# Mutations at the interface of a nanobody and an NADH dehydrogenase assembly factor

A glutamate stands out on one strand of the target site, its charge set among alanine, valine and leucine neighbours. It belongs to NADH dehydrogenase [ubiquinone] 1 alpha subcomplex assembly factor 3 from *Micromonas*. All structures and outcomes described here were predicted by computation, and none was checked by experiment.

Target sequence: MGAGGSSVIDTYTERGFVVGGVEHRGSVFLYQDMTLLWKVKDIAEVTQASLTAAHALRPPPDLLIVGCGARIGALPRETAEFFRDGETAVEVLDTPNAVATYNILVQEGRSVAAAMILPRTEG

Starting nanobody: EVQLQESGGGLVQAGGSLRLSCAASGSISGISMIGWYRQAPGKQREVVAVILRRGSTGYVDSVKGRFTISRDNAKNTVYLQMNSLKPEDTAVYYCNVRIWRVPGYSEWGKGTLVTVSS

In silico complex, binder last:
């Protein structure tokens, strides 16, 4: 067990993420030592409802990093507005950069959660 | 809107040092995260180092212990001190600023080339 309580993402493929030595097939949501399968496969599908777990986190993280797939995209406007007055900022990156940024912040002991969509290249 | 200009790149021998600067056209004091990224030939742009609003820093493993990110809010400038450079560090280096708000704000610099010869 790691001393910090938060798991880094060990590796990922187009099929899944390896977190704490355990393979999770599909998109994932991570905070501290919790990893959940996430049913979102594309940034356009991200809604307030699909991120309900992020909104309910206690203690709330300072930052939610959203890995939006192989190419950079944006949250739907309504979803981005839902988080505007909340306790957690939301940052959207392509999944490779999102994974690297998340791991950096976790290893520095920062309050960060992640919602990662597989970096599918549609082929 | 903040405009960013990187400088300090160049040709350096392996083992050498460079200090990159990223000058912003406006205040950076409210910026949530500032990062240095790099893009080597034929590769996607990747994060190298980040600094958060409160001063906490983070680095990818390949540069940890060798690179240091810092910022000077009074000068609206972010720095990347690169020590013990390796040929693998050869890339165009970009700075990026992000403000976590709705809608989100992000801006990139134009890049500065770092070439590390063996």
């Amino acid at each position: 067990m790691g001393a910090g309580g938060s798991s880094v993402i060990d590796t990922y493929t187009e099929r899944g993420f390896v977190v704490g030595g355990v393979e999770h097939r599909g998109s994932v949501f991570l905070y501290q030592d919790m990893t959940l399968l996430w049913k979102v496969k594309d940034i356009a599908e991200v809604t307030q409802a699909s991120l309900t777990a992020a909104h309910a986190l206690r203690p709330p993280p300072d930052l939610l990093i959203v890995g939006c797939g192989a190419r950079i995209g944006a949250l739907p406007r309504e979803t981005a507005e839902f988080f505007r007055d909340g306790e957690t900022a939301v940052e959207v990156l392509d999944t490779p950069n999102a994974v690297a940024t998340y791991n950096i912040l976790v290893q520095e002991g920062r309050s960060v959660a992640a919602a990662m969509i597989l970096p599918r290249t549609e082929g | 809107e903040v405009q960013l200009q990187e400088s300090g790149g160049g040709l350096v021998q392996a083992g050498g040092s460079l200090r990159l600067s990223c000058a912003a056209s406006g205040s950076i004091s409210g910026i949530s995260m500032i990062g240095w990224y790099r893009q080597a030939p034929g590769k996607q742009r990747e994060v190298v180092a980040v600094i958060l609003r409160r001063g906490s820093t983070g680095y990818v493993d390949s540069v940890k212990g060798r690179f240091t990110i810092s910022r000077d809010n009074a000068k609206n400038t972010v720095y990347l001190q690169m020590n013990s450079l390796k040929p693998e560090d050869t890339a165009v280096y970009y700075c990026n600023v992000r403000i976590w708000r709705v809608p989100g704000y992000s801006e990139w610099g134009k890049g500065t080339l770092v070439t590390v010869s063996s």

Residues are numbered sequentially along each chain, without an antibody scheme. Initially that glutamate, target E91, formed a salt bridge with R98 and a hydrogen bond with W100 in the binder's CDR3. In the framework, R45 and V47 made backbone hydrogen bonds to target N97, and K64 paired with target E108. In CDR2, L52 lay against target L105 and R110.

## Round 1: G58D/Y59L

G58D/Y59L lowered predicted affinity and was discarded. Both CDR2 residues had grazed target I104, with G58 also near target E108. The variant could not be placed reliably, possibly because aspartate suited neither a hydrophobic nor an acidic neighbour.

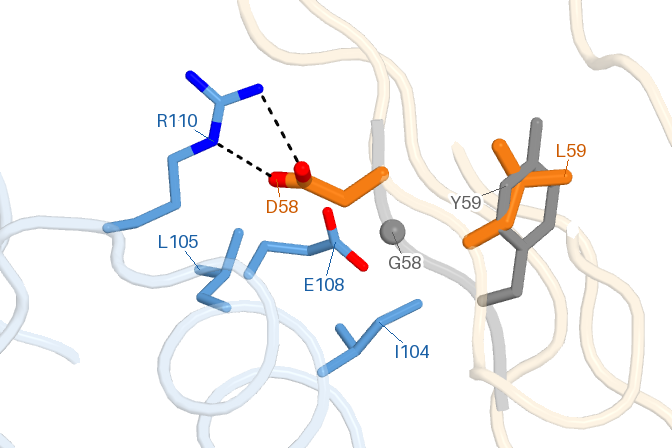
G58D/Y59L near target I104, L105, E108 and R110, with old side chains gray, new ones orange and target residues blue. Dashes in these pictures mark polar contacts in a single prediction; the discussion ignores those that don't recur across predictions.

## Round 2: R54L/R98K

R54L/R98K left predicted affinity essentially unchanged, so the starting design was retained. Binder position 54 had no stable contact in either form. Lysine, also positively charged, preserved the salt bridge and packing with target E91, although binder W100 stopped packing there.

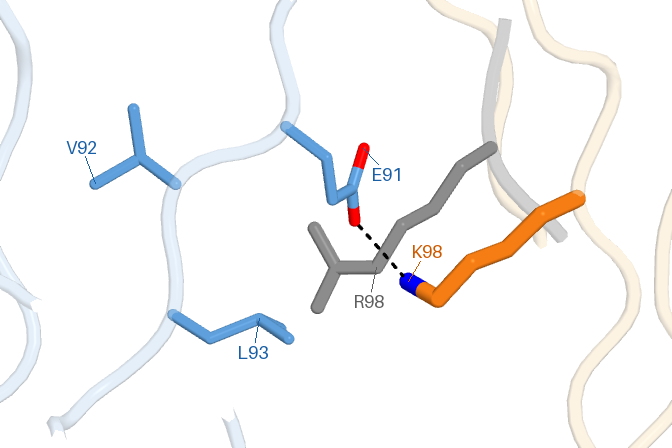
R98K beside target E91, V92 and L93.

## Round 3: R54I/Y59K/R98T

The predicted effect of R54I/Y59K/R98T was negative, and no dependable binding mode emerged. Threonine could not keep the salt bridge to target E91, and lysine brought charge to a position bordering target I104. Either may have contributed.

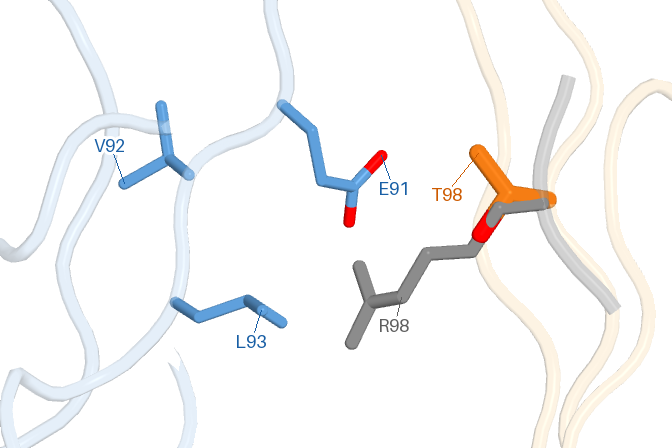
R98T superimposed on the earlier pose, with target E91, V92 and L93.

## Round 4: S56R/G104E

S56R/G104E was predicted to bind worse, and its placement was uncertain. Binder S56 had brushed target R110, so an arginine there may have been repelled. Binder G104 had no lasting contact to lose.

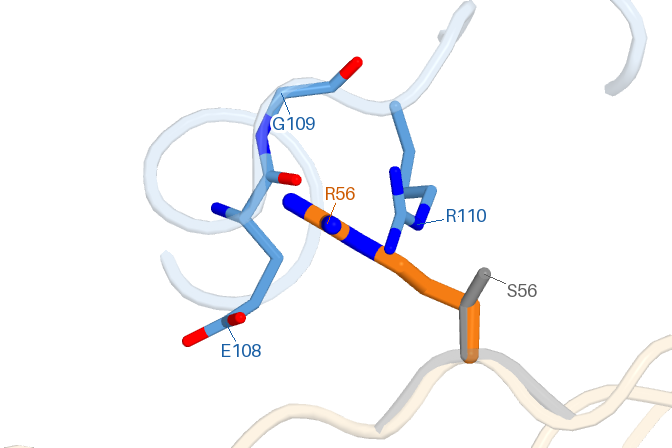
S56R superimposed on the earlier pose, with target E108, G109 and R110.

## Round 5: G58A/R98N

With G58A/R98N, predicted affinity rose, and this became the best design so far. Binder A58 packed against target I104, L105 and E108, suggesting that a methyl group suited this partly hydrophobic surface. N98 exchanged the salt bridge to target E91 for a hydrogen bond.

The whole binder also shifted. Its S32 and M33 engaged target E91 and its Y37 hydrogen-bonded to target T101, while the backbone bonds to target N97 and the packing of L52 against target R110 were lost. Neither mutation could be credited alone.

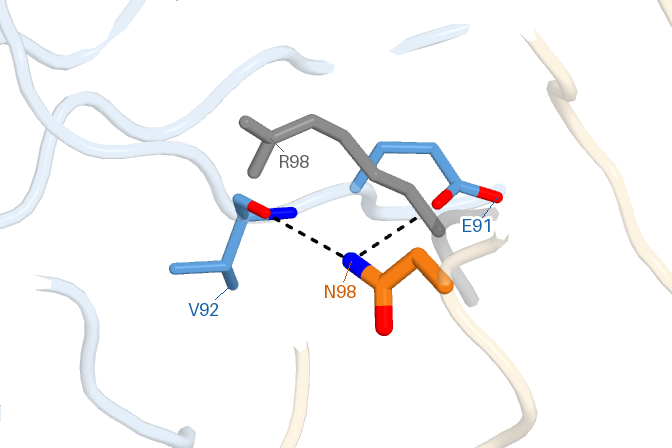
R98N with target E91 and V92, the old binder overlaid on the new pose.

## Round 6: S32Y/S56Q/R101F

Predicted affinity decreased with S32Y/S56Q/R101F, which was set aside. Binder Y32 traded hydrogen bonds to target E91 for packing against L63 and A89. Q56 still rested on target R110, whereas F101 gave up target A74 and only skimmed A80 and R84. The lost polar contacts, including binder Y37 to target T101, may have outweighed the new packing.

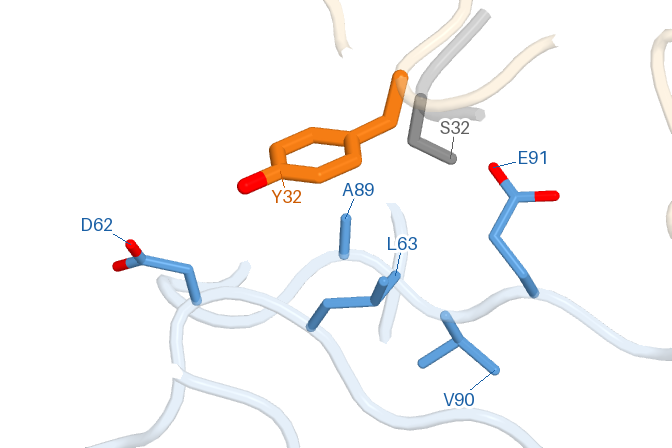
S32Y among target D62, L63, A89, V90 and E91.

## Round 7: R53F/N98F/R101F

R53F/N98F/R101F had a strongly negative predicted effect and yielded no trustworthy complex. Binder R53 had lacked a stable contact, and R101 had leaned on target A74. Phenylalanine at 98 could not reproduce the side-chain hydrogen bond to target E91, one plausible cost.

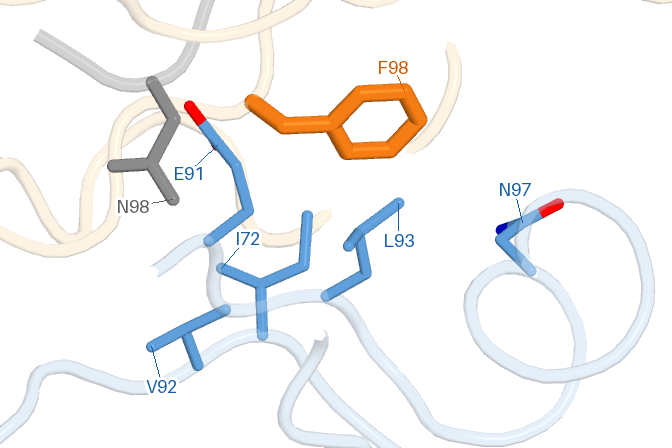
N98F with target I72, E91, V92, L93 and N97.

## Round 8: I31Y/R54S/T57G

I31Y/R54S/T57G increased predicted affinity greatly and was carried forward. The new residues did little directly: Y31 made no stable contact, S54 grazed target R110, and G57 lost the backbone hydrogen bond to R110.

Elsewhere, binder R45 and V47 regained their bonds to target N97 and L52 returned to R110, at the expense of the Y37 bond to target T101 and V47 packing against target A100 and I104. Glycine's flexibility may have let the binder resettle, although it was not tested alone.

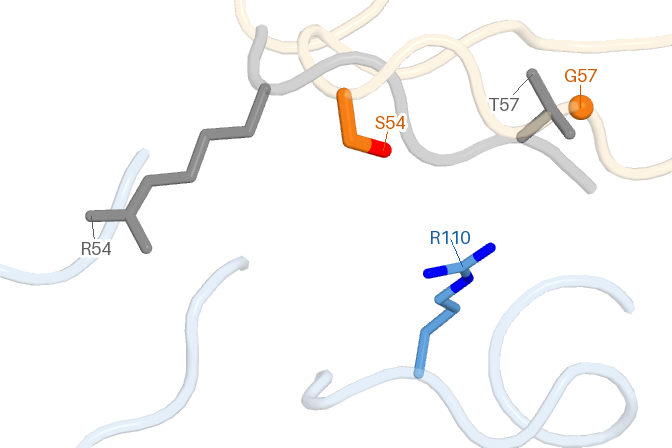
T57G and R54S near target R110.

## Round 9: S32Y/I99N

S32Y/I99N was predicted to bind better and was kept. Binder Y32 covered the hydrophobic target residues L63 and A89, position 99 stayed out of contact, and W100 lost a hydrogen bond to the target V90 backbone. Unlike in round 6, S32 had no hydrogen bonds to surrender, which may explain the contrast, though the accompanying mutations also differed.

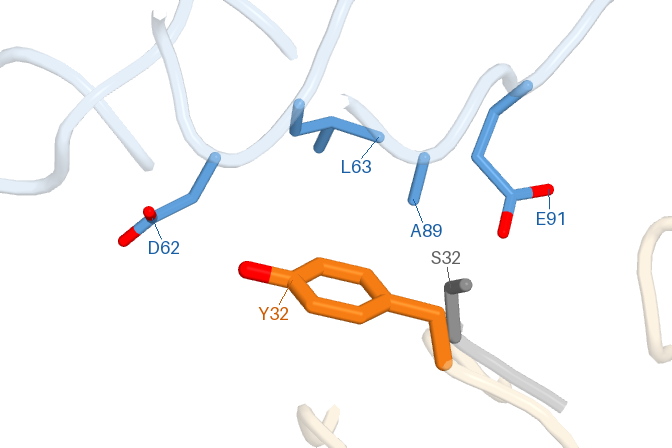
S32Y beside target D62, L63, A89 and E91.

## Round 10: Y32V/W100L/V102I

The predicted effect of Y32V/W100L/V102I was positive, making it the best design so far. The smaller V32 still packed against target L63 and A89. L100 relinquished target R84, and I102 lightly touched target A74, L75 and A80. Binder K64 recovered its salt bridge to target E108, while N98 lost its hydrogen bond to target E91. These mixed changes did not clearly explain the gain.

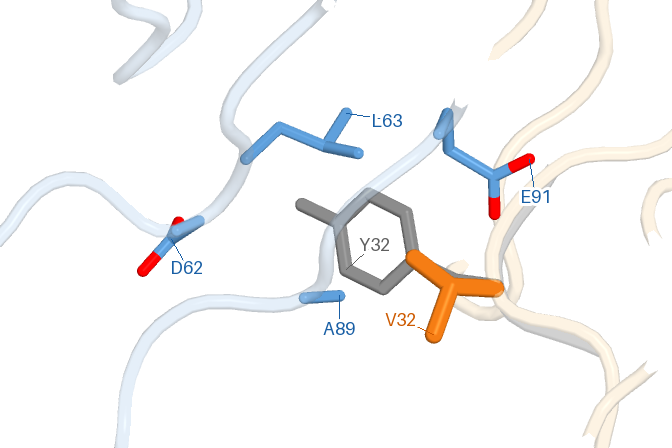
Y32V beside target D62, L63, A89 and E91.

## Round 11: G57T/G104L

Predicted affinity fell sharply with G57T/G104L. Binder T57 recovered its backbone bond to target R110, and L104 packed against target V92. However, the rearrangement of round 8 was reversed, removing the framework's backbone bonds to target N97 and L52 packing against R110. The local gains apparently cost more elsewhere.

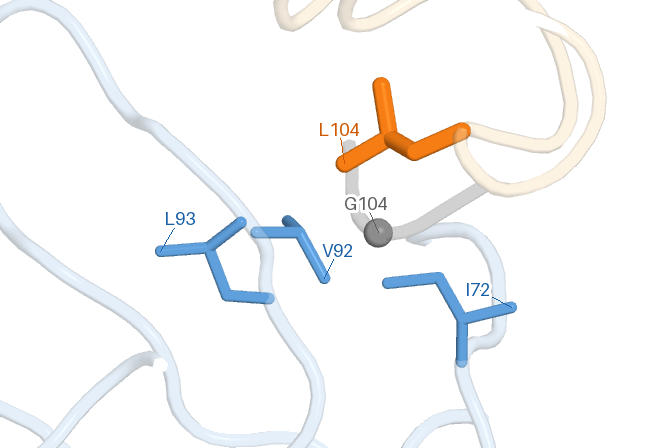
G104L with target I72, V92 and L93, the old binder overlaid on the new pose.

## Round 12: G57Y/Y105D

G57Y/Y105D was predicted to bind far worse and had no well-defined position on the target. Binder G57 and Y105 had made only glancing contacts, with target E108 and A74 respectively. These hardly explained the loss, though a need for glycine at 57 would fit it.

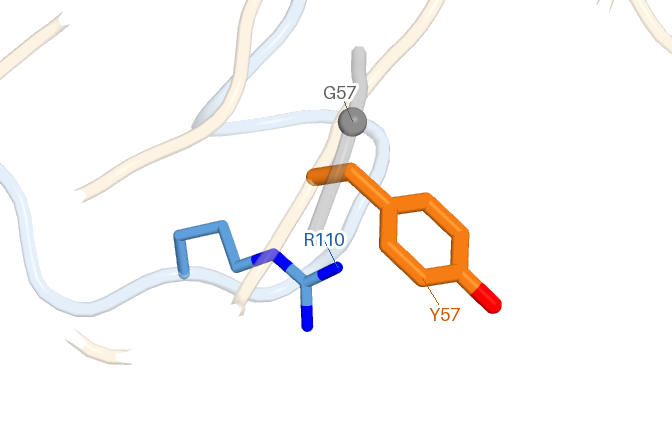
G57Y near target R110.

## Round 13: V32L/P103L/G104P

V32L/P103L/G104P caused a large decrease in predicted affinity. Binder L32 retained target L63 and A89, but L103 lost proline's packing against target L75 and V92 and its backbone hydrogen bond with L75. P104 made no stable contact, and N98 lost its bond to the target V92 backbone. Moving the proline probably reshaped CDR3.

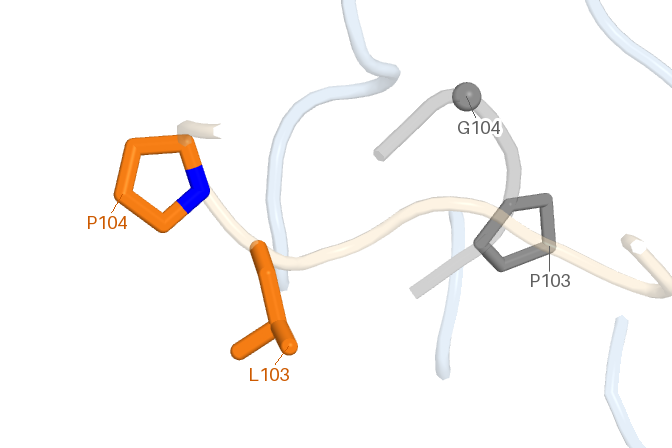
P103L and G104P, the old binder overlaid on the new pose.

## Round 14: L52I/S56D/N98D

With L52I/S56D/N98D, predicted affinity fell steeply and no reliable complex was obtained. All three binder residues had been engaged: L52 against target L105 and R110, S56 hydrogen-bonded to R110, and N98 to the target V92 backbone. Aspartate at 98 would lack the amide donor and might repel target E91.

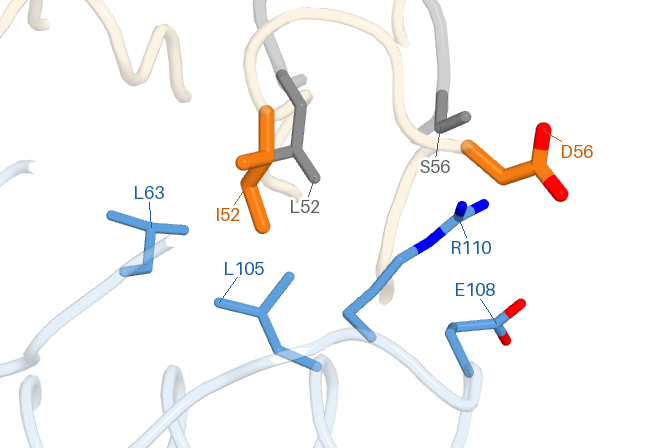
L52I and S56D superimposed on the earlier pose, with target L63, L105, E108 and R110.

## Round 15: S54F/G57T/N98R

The predicted effect of S54F/G57T/N98R was strongly negative. Binder F54 stayed out of contact, and T57 again bonded to target R110. R98 kept the bond to the target V92 backbone but lost its packing and formed no salt bridge with E91. Binder P103 also lost its bond to target L75, suggesting a looser CDR3.

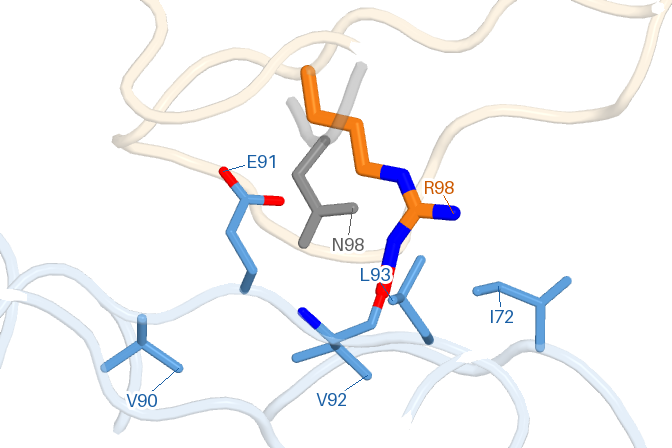
N98R among target I72, V90, E91, V92 and L93.

## Round 16: S56A/R101S/P103E

S56A/R101S/P103E lowered predicted affinity. R101S removed a positive charge near target R77 and R84, but A56 lost the hydrogen bond to target R110, and E103 lost proline's hold on target L75 and V92. Those losses presumably exceeded any electrostatic relief.

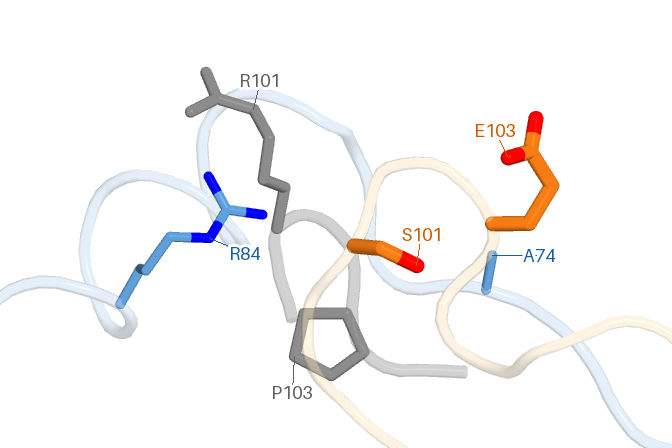
P103E and R101S with target A74 and R84, the old binder overlaid on the new pose.

## Round 17: V50G/G104A

V50G/G104A was predicted to bind much worse, with its orientation unresolved. Binder V50 had bordered target T101, I104 and L105, and G104 had skirted target I72, G73, A74 and V92. A cavity at 50 or crowding at 104 was conceivable, but such light contacts established neither.

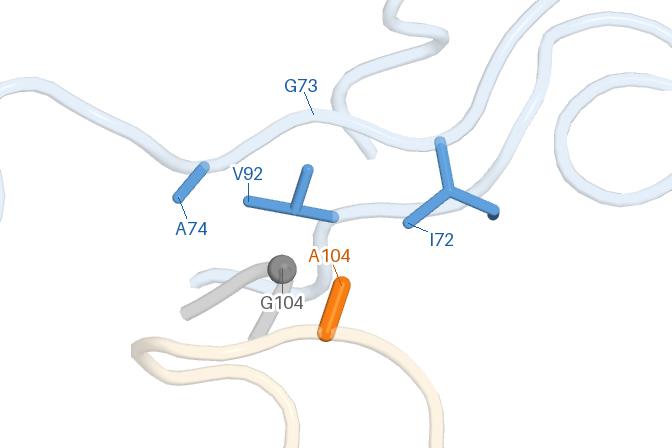
G104A beside target I72, G73, A74 and V92.

## The accumulated mutations

The best design overall came from round 10 and carried I31Y/S32V/R54S/T57G/G58A/R98N/I99N/W100L/V102I. It was predicted to bind far better than the starting nanobody, with a confidently modelled interface.

Final sequence: EVQLQESGGGLVQAGGSLRLSCAASGSISGYVMIGWYRQAPGKQREVVAVILRSGSGAYVDSVKGRFTISRDNAKNTVYLQMNSLKPEDTAVYYCNVNNLRIPGYSEWGKGTLVTVSS

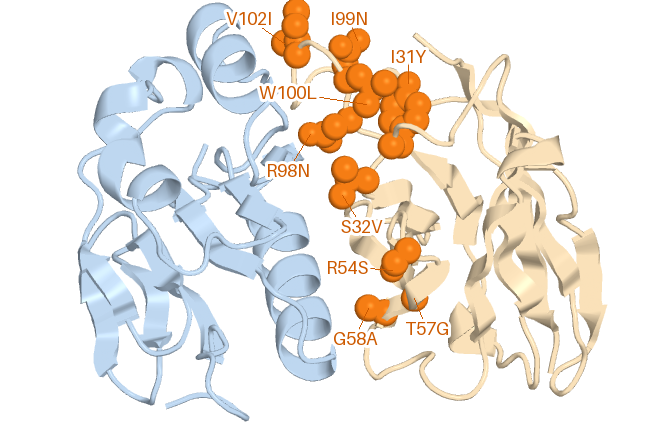
The final complex, with the target pale blue, the binder pale orange and side chains that differ from the start as orange spheres.

The predictions favored an interface shared between loops and framework. In CDR3, they preferred a neutral amide at 98 against target E91 and V92, proline at 103 against target L75 and V92, and glycine at 104. Nonpolar binder side chains covered the largely hydrophobic patches: V32 on target L63 and A89, M33 on I65, E91 and T101, L52 on L105 and R110, and the small A58 on I104. Polar anchors joined the backbones of binder R45 and V47 to target N97, S56 to target R110, and K64 to target E108. Glycine was favored at binder position 57 despite making little contact.

The predictions disfavored variants with larger residues at binder positions 57 or 104, aspartate at 58 or 98, phenylalanine at 98, or a replacement for P103. Because mutations were always made in combination, each preference remains an inference.